Interviewer: How does a binder grip a surface that mixes a tryptophan and other oily side chains with hydroxyl groups and an acidic aspartate? That is the problem at this site on the fungal protein SnodProt1.

The target sequence is: MQFSTIATFFGLAAAASAVTVSYDTGYDDGNRLMTAVTCSDGPNGLITRYGWTTQGQIPTFSNIGGMQGVGWNSPQCGTCWKLEYNGNSINVLAIDSASAGYNIAKAALDRLTNNQAEQLGRIEATASQVGLSDCGIN

The starting helical minibinder is: DELREEFEEHMEFKRELLEGAGDELYDEIVDDLFSEDSGFAQYIRGILEERGYDSDELMELWDGIVELLRNRDIEAFNEEREEFFEEYIFNQ

In silico complex, binder last:
């Protein structure tokens, strides 16, 4: 005799989706050309929209990186995301693709982790989209 | 039609970027904008895959077309890319 276990569906009211966040020192380079990232040209590209030719011209540099699901000319190019980890938060601009989660400047992950980016390598954080002004774009 | 017009705009903007960069950055910007690792090439690959083409084979053809641009054979590049777009991107 077998009976189904009651599948209790927990509706967590404030459940934030966890995403992975890693770092790539390429995003720490203010002189790196914006042609080298996915959100380069095209109508939704960041060179096109803002005239930024180097990463250092981005108002919120070095809080920048790649985000999963971003492709060339994606509507998600130039969207601003709040990342939260252990009571810390940063706002990063999506400028590039990533295979999973977020891949951000080492300096940005250091700010999120109290200078533990290299020790941790990769964390789980919560992410939510915020307004462009939170990334210094007005 | 709309896709064709979209691609014409993409190519015009890339031309402007390449011309504005000057000779010192030419090779780097060609690679950034057109090479197989570029976002644009990945976008093209995605279209080819969605349509059921052998994307690996066609992206090798694209790489050969981009080589014309690296060699500054602009007329040949424009001819070959237009034929590529007509056959594999616009013809559906």
């Amino acid at each position: 005799m077998q009976f189904s276990t009651i599948a209790t569906f927990f509706g967590l009211a404030a459940a934030a989706s966890a995403v992975t966040v890693s770092y790539d020192t390429g995003y720490d380079d203010g002189n790196r050309l914006m042609t080298a990232v996915t959100c380069s040209d095209g109508p939704n590209g960041l060179i096109t929209r803002y005239g930024w030719t180097t990463q250092g011209q981005i108002p919120t540099f070095s809080n920048i990186g790649g985000m999963q699901g971003v492709g060339w000319n994606s509507p998600q190019c130039g969207t601003c995301w709040k990342l939260e980890y252990n009571g810390n938060s940063i706002n990063v601009l999506a400028i590039d693709s990533a295979s999973a989660g977020y891949n951000i400047a080492k300096a940005a992950l250091d700010r999120l982790t109290n200078n533990q980016a290299e020790q941790l390598g990769r964390i789980e954080a919560t992410a939510s989209q915020v307004g462009l002004s939170d990334c210094g774009i007005n | 039609d709309e896709l064709r017009e979209e691609f014409e705009e993409h190519m015009e903007f890339k031309r402007e970027l390449l011309e504005g960069a000057g000779d010192e950055l030419y090779d780097e910007i060609v690679d950034d904008l057109f090479s197989e690792d570029s976002g644009f090439a990945q976008y093209i690959r995605g279209i080819l895959e969605e349509r059921g083409y052998d994307s690996d084979e066609l992206m090798e053809l694209w790489d050969g077309i981009v080589e014309l641009l690296r060699n500054r054979d602009i007329e040949a590049f424009n001819e070959e890319r237009e034929e590529f777009f007509e056959e594999y991107i616009f013809n559906q």

Designer: Nonpolar groups need cover, while polar groups need partners for the water they lose. All structures and binding outcomes here come from a prediction model, not from measurement. Edits are always to the binder, and I label the target's residues as such. Each trial modifies the template, meaning the best design so far.

Interviewer: What does Gly39Ala do in helix 3?

Designer: It is predicted to weaken binding greatly. Glycine only grazes target Trp72, and with alanine the binder has no reliable placement. Perhaps even a methyl group is too much here.

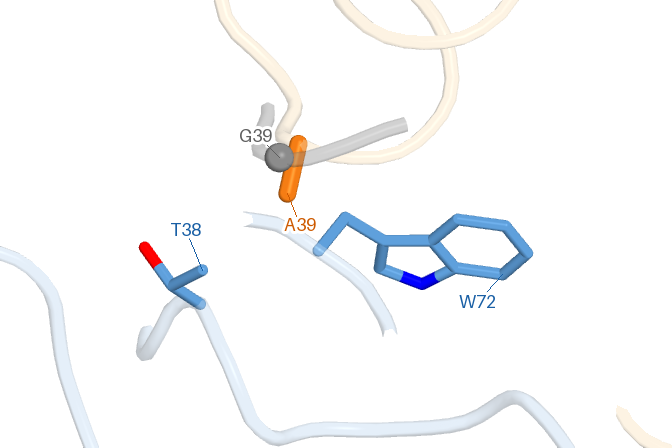
Gly39Ala, with the old residue gray, the new one orange, and target Thr38 and Trp72 blue. The close-ups each come from a single predicted structure, whose polar contacts are dashed; the text counts only contacts that most of the models share.

Interviewer: And Lys14His+Phe40Met, in helices 1 and 3?

Designer: That variant is predicted to bind much worse. In the template, Lys14 forms a salt bridge with target Asp41, and Phe40 rests against target Trp72. The new arrangement is uncertain, though losing either the charge or the phenyl ring could matter.

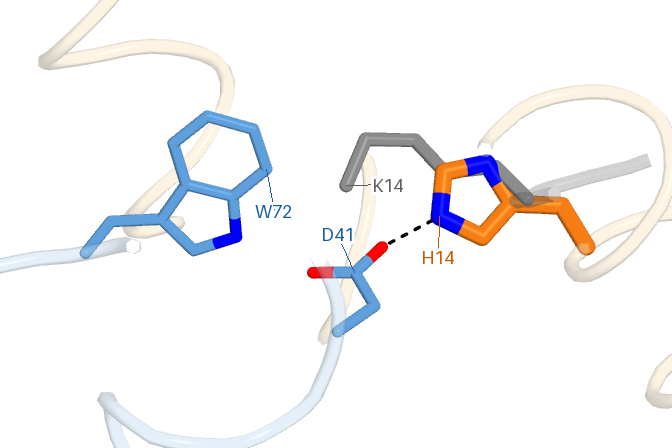
Lys14His with target Asp41 and Trp72.

Interviewer: What about Leu17Phe+Ile29Leu+Leu33Ala, across helices 1 and 2?

Designer: Much weaker binding is predicted. Originally, Leu17 meets target Ile47, binder Leu33 meets target Thr35, and Ile29 brushes target Leu33 and Thr35. No dependable complex emerges afterward, so contacts cannot show which edit hurts.

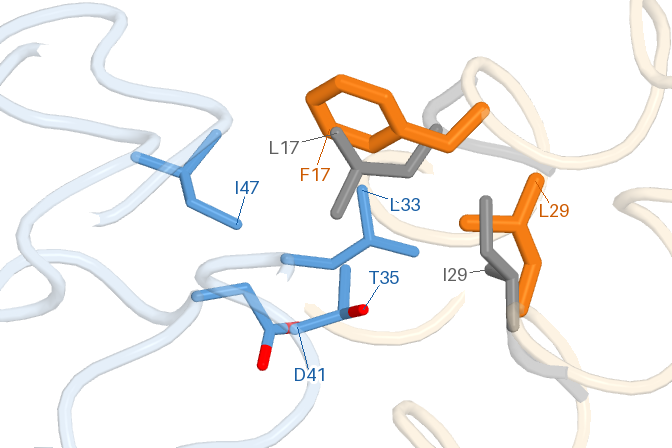
Leu17Phe+Ile29Leu, overlaid on the earlier pose, with target Leu33, Thr35, Asp41 and Ile47.

Interviewer: How does Lys14Arg+Phe40Ser+Tyr43Trp fare?

Designer: It is predicted to bind far worse. Arginine keeps the charge suited to target Asp41, but Phe40 and Tyr43, the helix 3 rings against target Trp72, both change. The resulting placement is too uncertain to interpret.

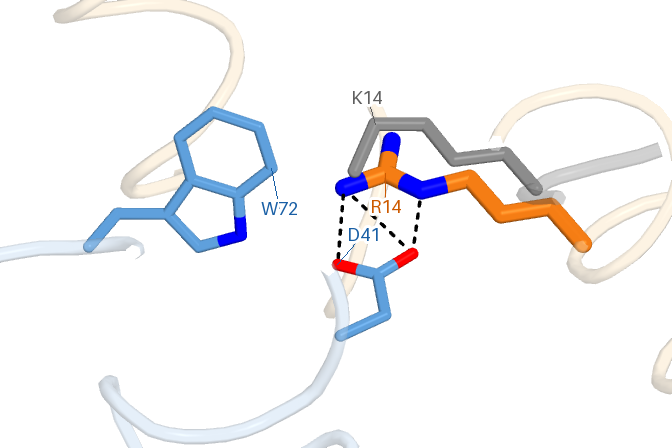
Lys14Arg with target Asp41 and Trp72.

Interviewer: And Glu6Leu+Lys14Arg+Phe40Ser?

Designer: This is predicted to strengthen binding, and it becomes the template. Glu6 in helix 1 has no steady partner, whereas leucine lies against target Pro43 and Trp72. Arg14 keeps the salt bridge, and Ser40 still touches target Trp72. Binder Phe7 also reaches that ring, while Phe13 leaves target Thr48. Leucine plausibly helps by covering nonpolar surface, but its effect is not isolated.

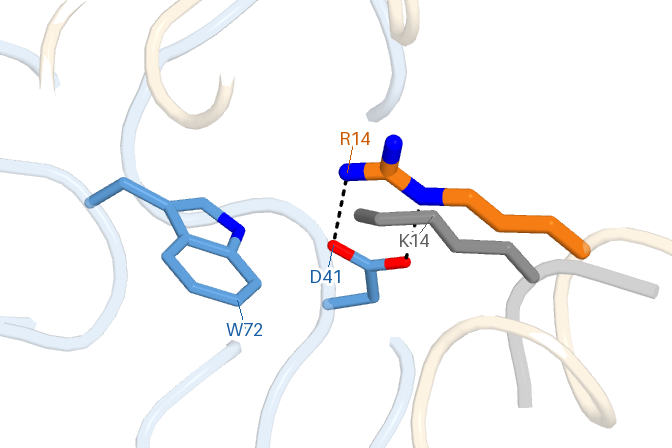
Lys14Arg beside target Asp41 and Trp72.

Interviewer: What happens with Asp32Asn in helix 2?

Designer: It is predicted to bind better and is carried forward. Both residues hydrogen-bond to target Thr35 and sit against target Thr35 and Ala36. A hydrogen bond to the target's Ala36 backbone disappears, as does Phe7's contact with target Trp72, so contacts alone don't explain the gain. A neutral amide may be easier to bury than a carboxylate.

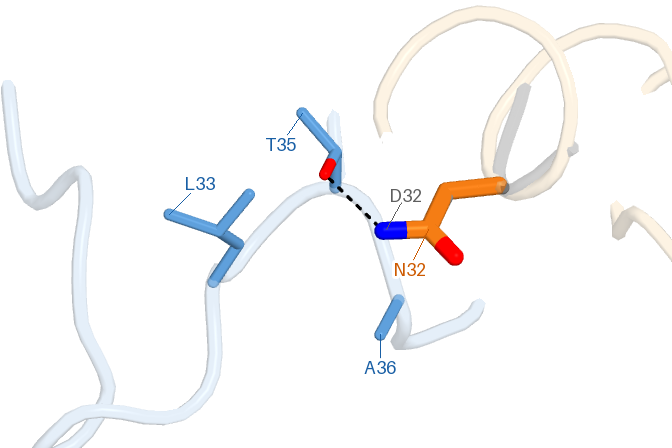
Asp32Asn with target Leu33, Thr35 and Ala36.

Interviewer: What about restoring the original residue with Ser40Phe?

Designer: That is predicted to weaken binding. Either side chain touches target Trp72, and binder His10 gains a hydrogen bond to the backbone of target Gly42. Nothing in those contacts accounts for the loss.

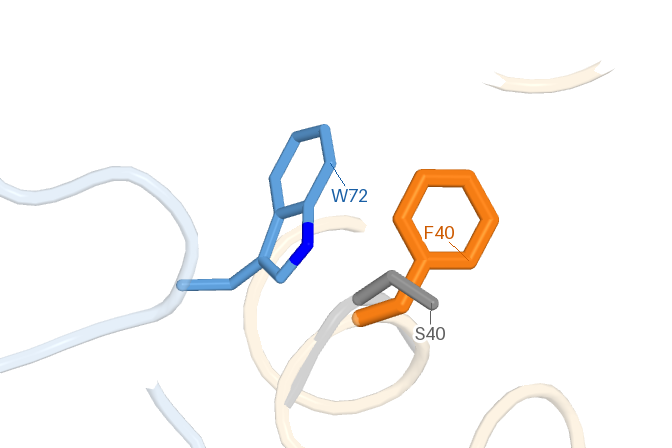
Ser40Phe with target Trp72.

Interviewer: And Gly39Ala+Ser40Phe?

Designer: The pair is predicted to bind much worse. Ala39 presses against target Thr38 and Trp72, which glycine only skims. Phe40 keeps the tryptophan contact, and His10 gains a hydrogen bond to target Asp41. The loss exceeds that from Ser40Phe alone, again suggesting crowding by alanine.

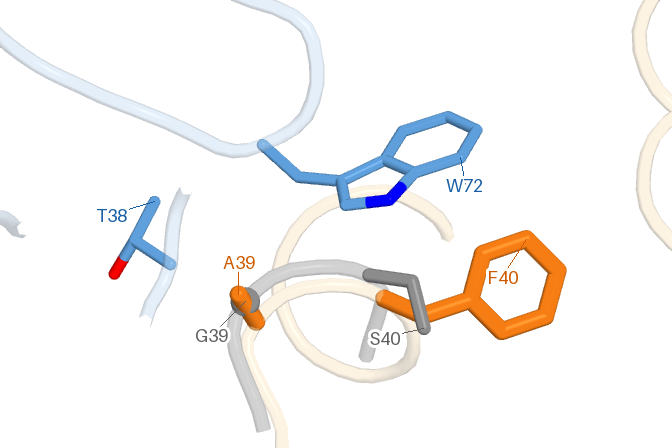
Gly39Ala+Ser40Phe with target Thr38 and Trp72.

Interviewer: What does Phe13Ile+Arg14Trp do in helix 1?

Designer: It is predicted to weaken binding sharply. Ile13 retains phenylalanine's contact with target Ile47 but not with target Asp41. Trp14 offers that aspartate a hydrogen bond in place of a salt bridge. Lost charge pairing and reduced coverage may both contribute.

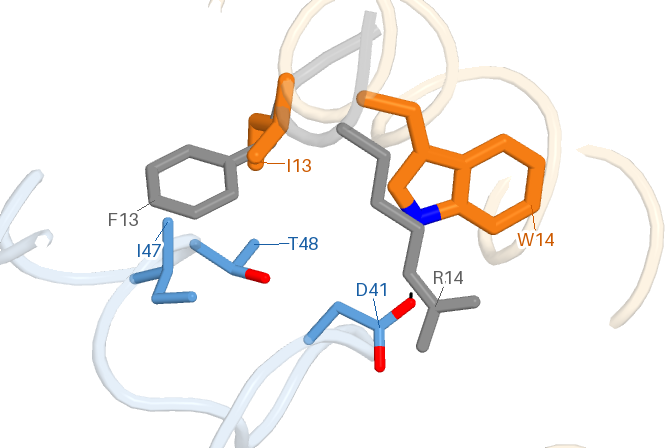
Phe13Ile+Arg14Trp with target Asp41, Ile47 and Thr48, the old binder overlaid on the new pose.

Interviewer: How about Gly39Ser?

Designer: Weaker binding is predicted. Serine hydrogen-bonds to target Thr38 and meets both it and target Trp72 more closely than glycine does. As with alanine, the added bulk may disturb how the helix seats.

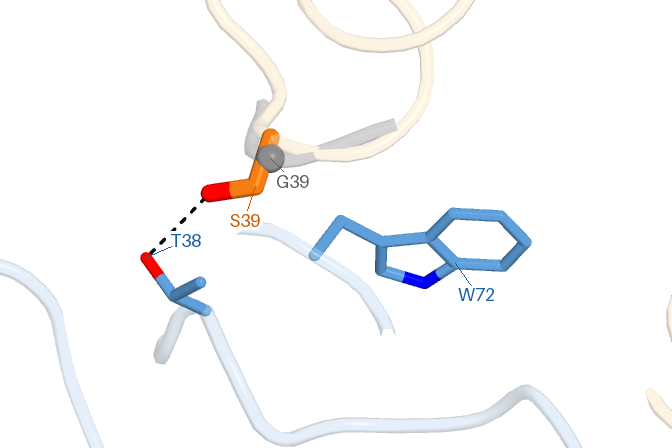
Gly39Ser with target Thr38 and Trp72.

Interviewer: And Asn32Met+Leu33Ser in helix 2?

Designer: This is predicted to bind far worse, with no trustworthy bound arrangement. Methionine lacks the amide that bonds to target Thr35, and serine lacks leucine's nonpolar bulk against that same threonine. Either could be responsible.

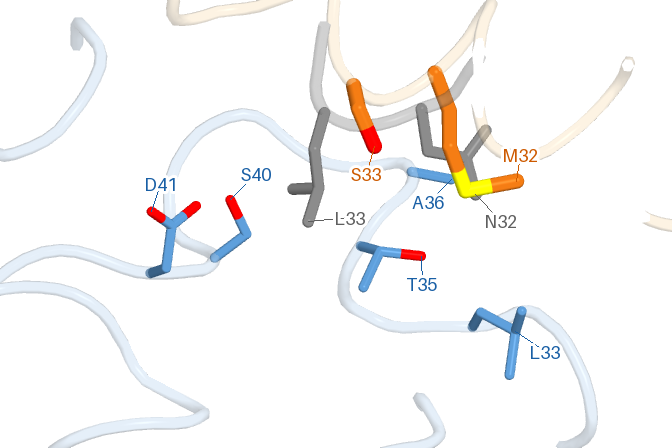
Asn32Met+Leu33Ser with target Leu33, Thr35, Ala36, Ser40 and Asp41.

Interviewer: What comes of His10Met+Asn32Trp?

Designer: Binding is predicted to weaken greatly. Met10 in helix 1 stays against target Trp72. Trp32 spreads over target Leu33, Thr35 and Ala36 but gives up the threonine hydrogen bond, and binder Glu28 loses target Leu33. That trade may be costly, though methionine could share the blame.

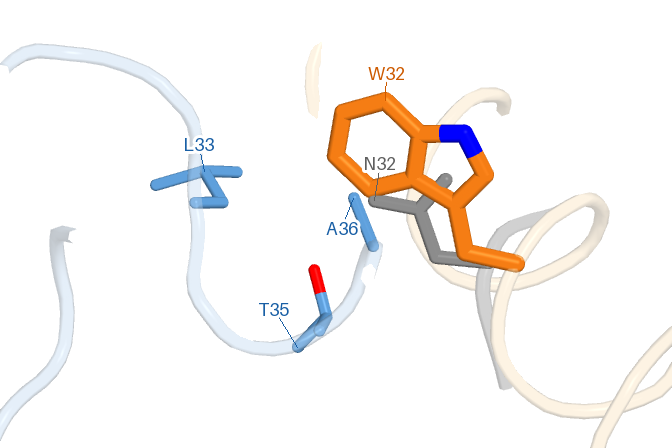
Asn32Trp with target Leu33, Thr35 and Ala36.

Interviewer: And His10Thr+Arg14His?

Designer: It is predicted to bind much worse. Thr10 maintains contact with target Trp72, and Ile29 gains target Thr35. His14 touches and hydrogen-bonds to target Asp41 without arginine's salt bridge, a plausible cost of a mostly neutral side chain.

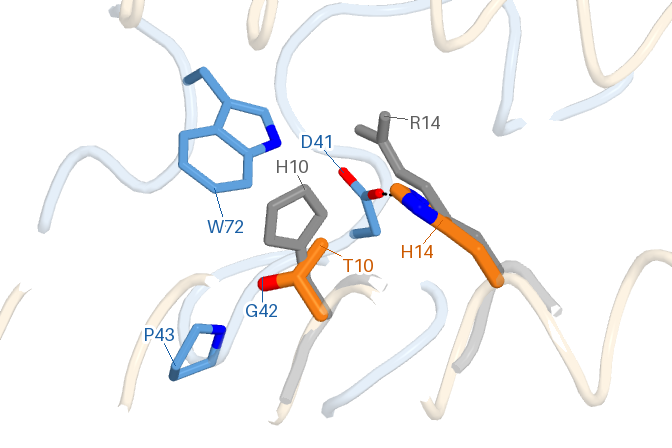
His10Thr+Arg14His with target Asp41, Gly42, Pro43 and Trp72.

Interviewer: And His10Thr+Ser40Phe?

Designer: This is predicted to strengthen binding greatly and becomes the template. Both positions still meet target Trp72, while Ile29 gains target Thr35 and Leu25 loses target Leu33. Only Thr10 separates this from the unfavorable Ser40Phe variant, so threonine helps when phenylalanine is present. Perhaps its smaller size lets the phenyl ring settle better against the tryptophan.

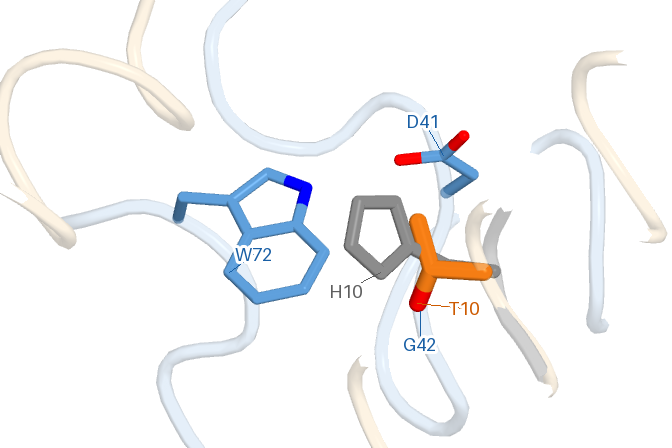
His10Thr with target Asp41, Gly42 and Trp72.

Interviewer: What does Phe13Leu+Arg14Pro+Phe40Arg do?

Designer: It is predicted to bind worse. Leu13 preserves contacts with target Asp41, Ile47 and Thr48. Pro14 scarcely reaches the aspartate, but Arg40 takes over the salt bridge while touching target Trp72. Phe7 and Leu25 regain their contacts, and Ile29 loses its own. The relocated charge may not make up for proline's tendency to disrupt helices.

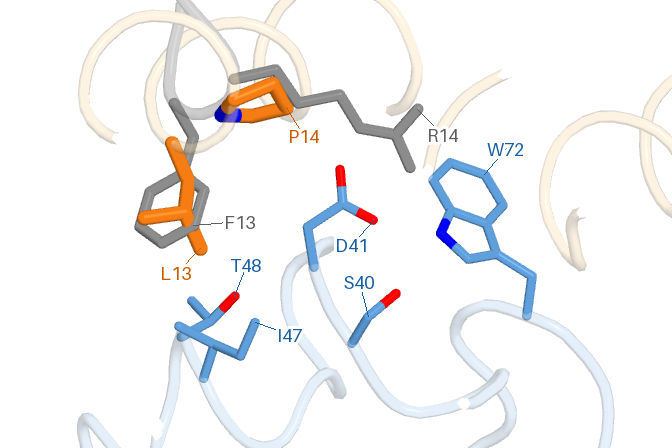
Phe13Leu+Arg14Pro with target Ser40, Asp41, Ile47, Thr48 and Trp72.

Interviewer: How about Leu6His+Asn32His?

Designer: The prediction is weaker binding. His6 keeps target Pro43 but loses target Trp72. His32 retains asparagine's contacts, including the hydrogen bond, and adds target Leu33, while Ile29 leaves target Thr35. Uncovering the tryptophan is one possible cause.

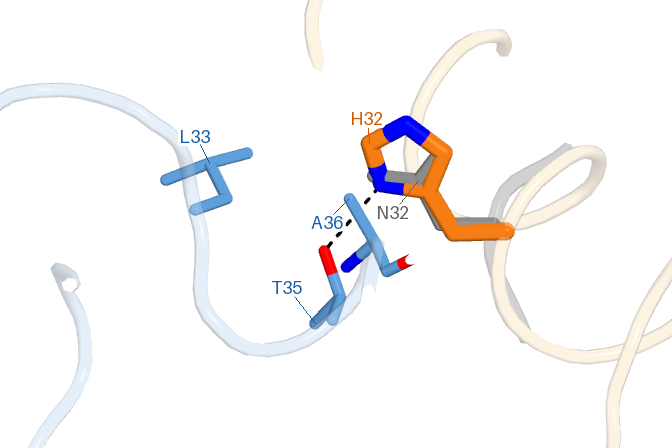
Asn32His with target Leu33, Thr35 and Ala36.

Interviewer: And Ile29Leu in helix 2?

Designer: Predicted binding is essentially unchanged, so the template stays. Both isomers lie against target Thr35, suggesting either shape fits. Arg14 loses some close packing with target Asp41 but keeps its salt bridge.

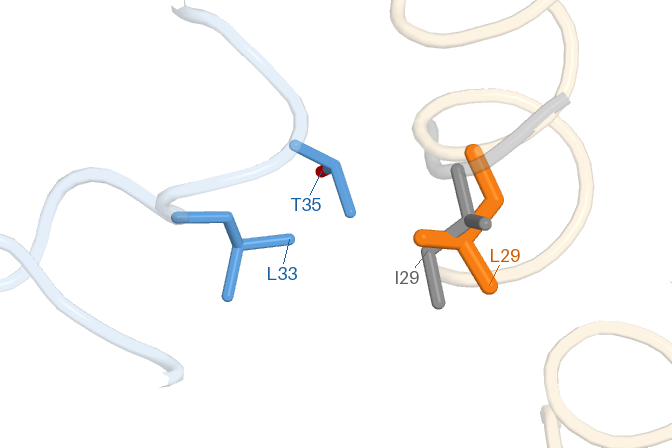
Ile29Leu with target Leu33 and Thr35.

Interviewer: Which design comes out best overall?

Designer: The one carrying Glu6Leu+His10Thr+Lys14Arg+Asp32Asn, with position 40 back at its original phenylalanine. It is predicted to bind far better than the start, with a confidently modelled interface.

Its sequence is: DELRELFEETMEFRRELLEGAGDELYDEIVDNLFSEDSGFAQYIRGILEERGYDSDELMELWDGIVELLRNRDIEAFNEEREEFFEEYIFNQ

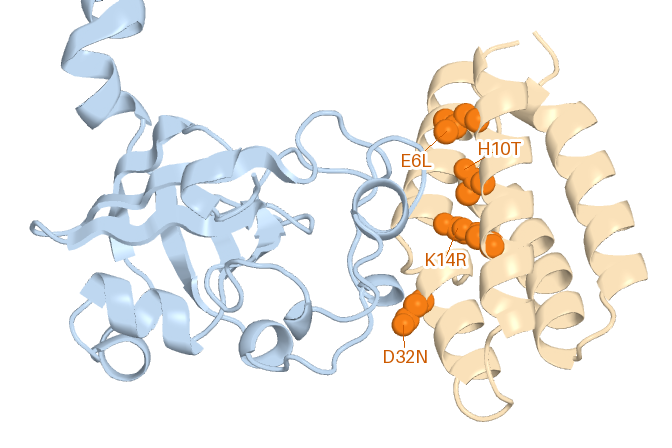
The final complex, with the target pale blue, the binder pale orange and side chains that differ from the start as orange spheres.

Interviewer: So what does this target want from a binder?

Designer: The predictions favor surrounding target Trp72 with nonpolar Leu6, which also covers target Pro43, compact Thr10, and aromatic Phe40 and Tyr43. Positions 10 and 40 are best chosen together, since Phe40 fares much better with threonine than with histidine.

They also favor a positive side chain at 14 facing target Asp41, beside Phe13 covering target Ile47 and Thr48. Around target Thr35, they favor a small, neutral hydrogen-bonding residue, Asn32, flanked by aliphatic side chains at binder positions 29 and 33, with Glu28 against target Leu33.

They argue against replacing Gly39, even when that adds contacts. Removing the charge at 14 and enlarging residue 32 also look unfavorable, although that evidence comes only from combined edits.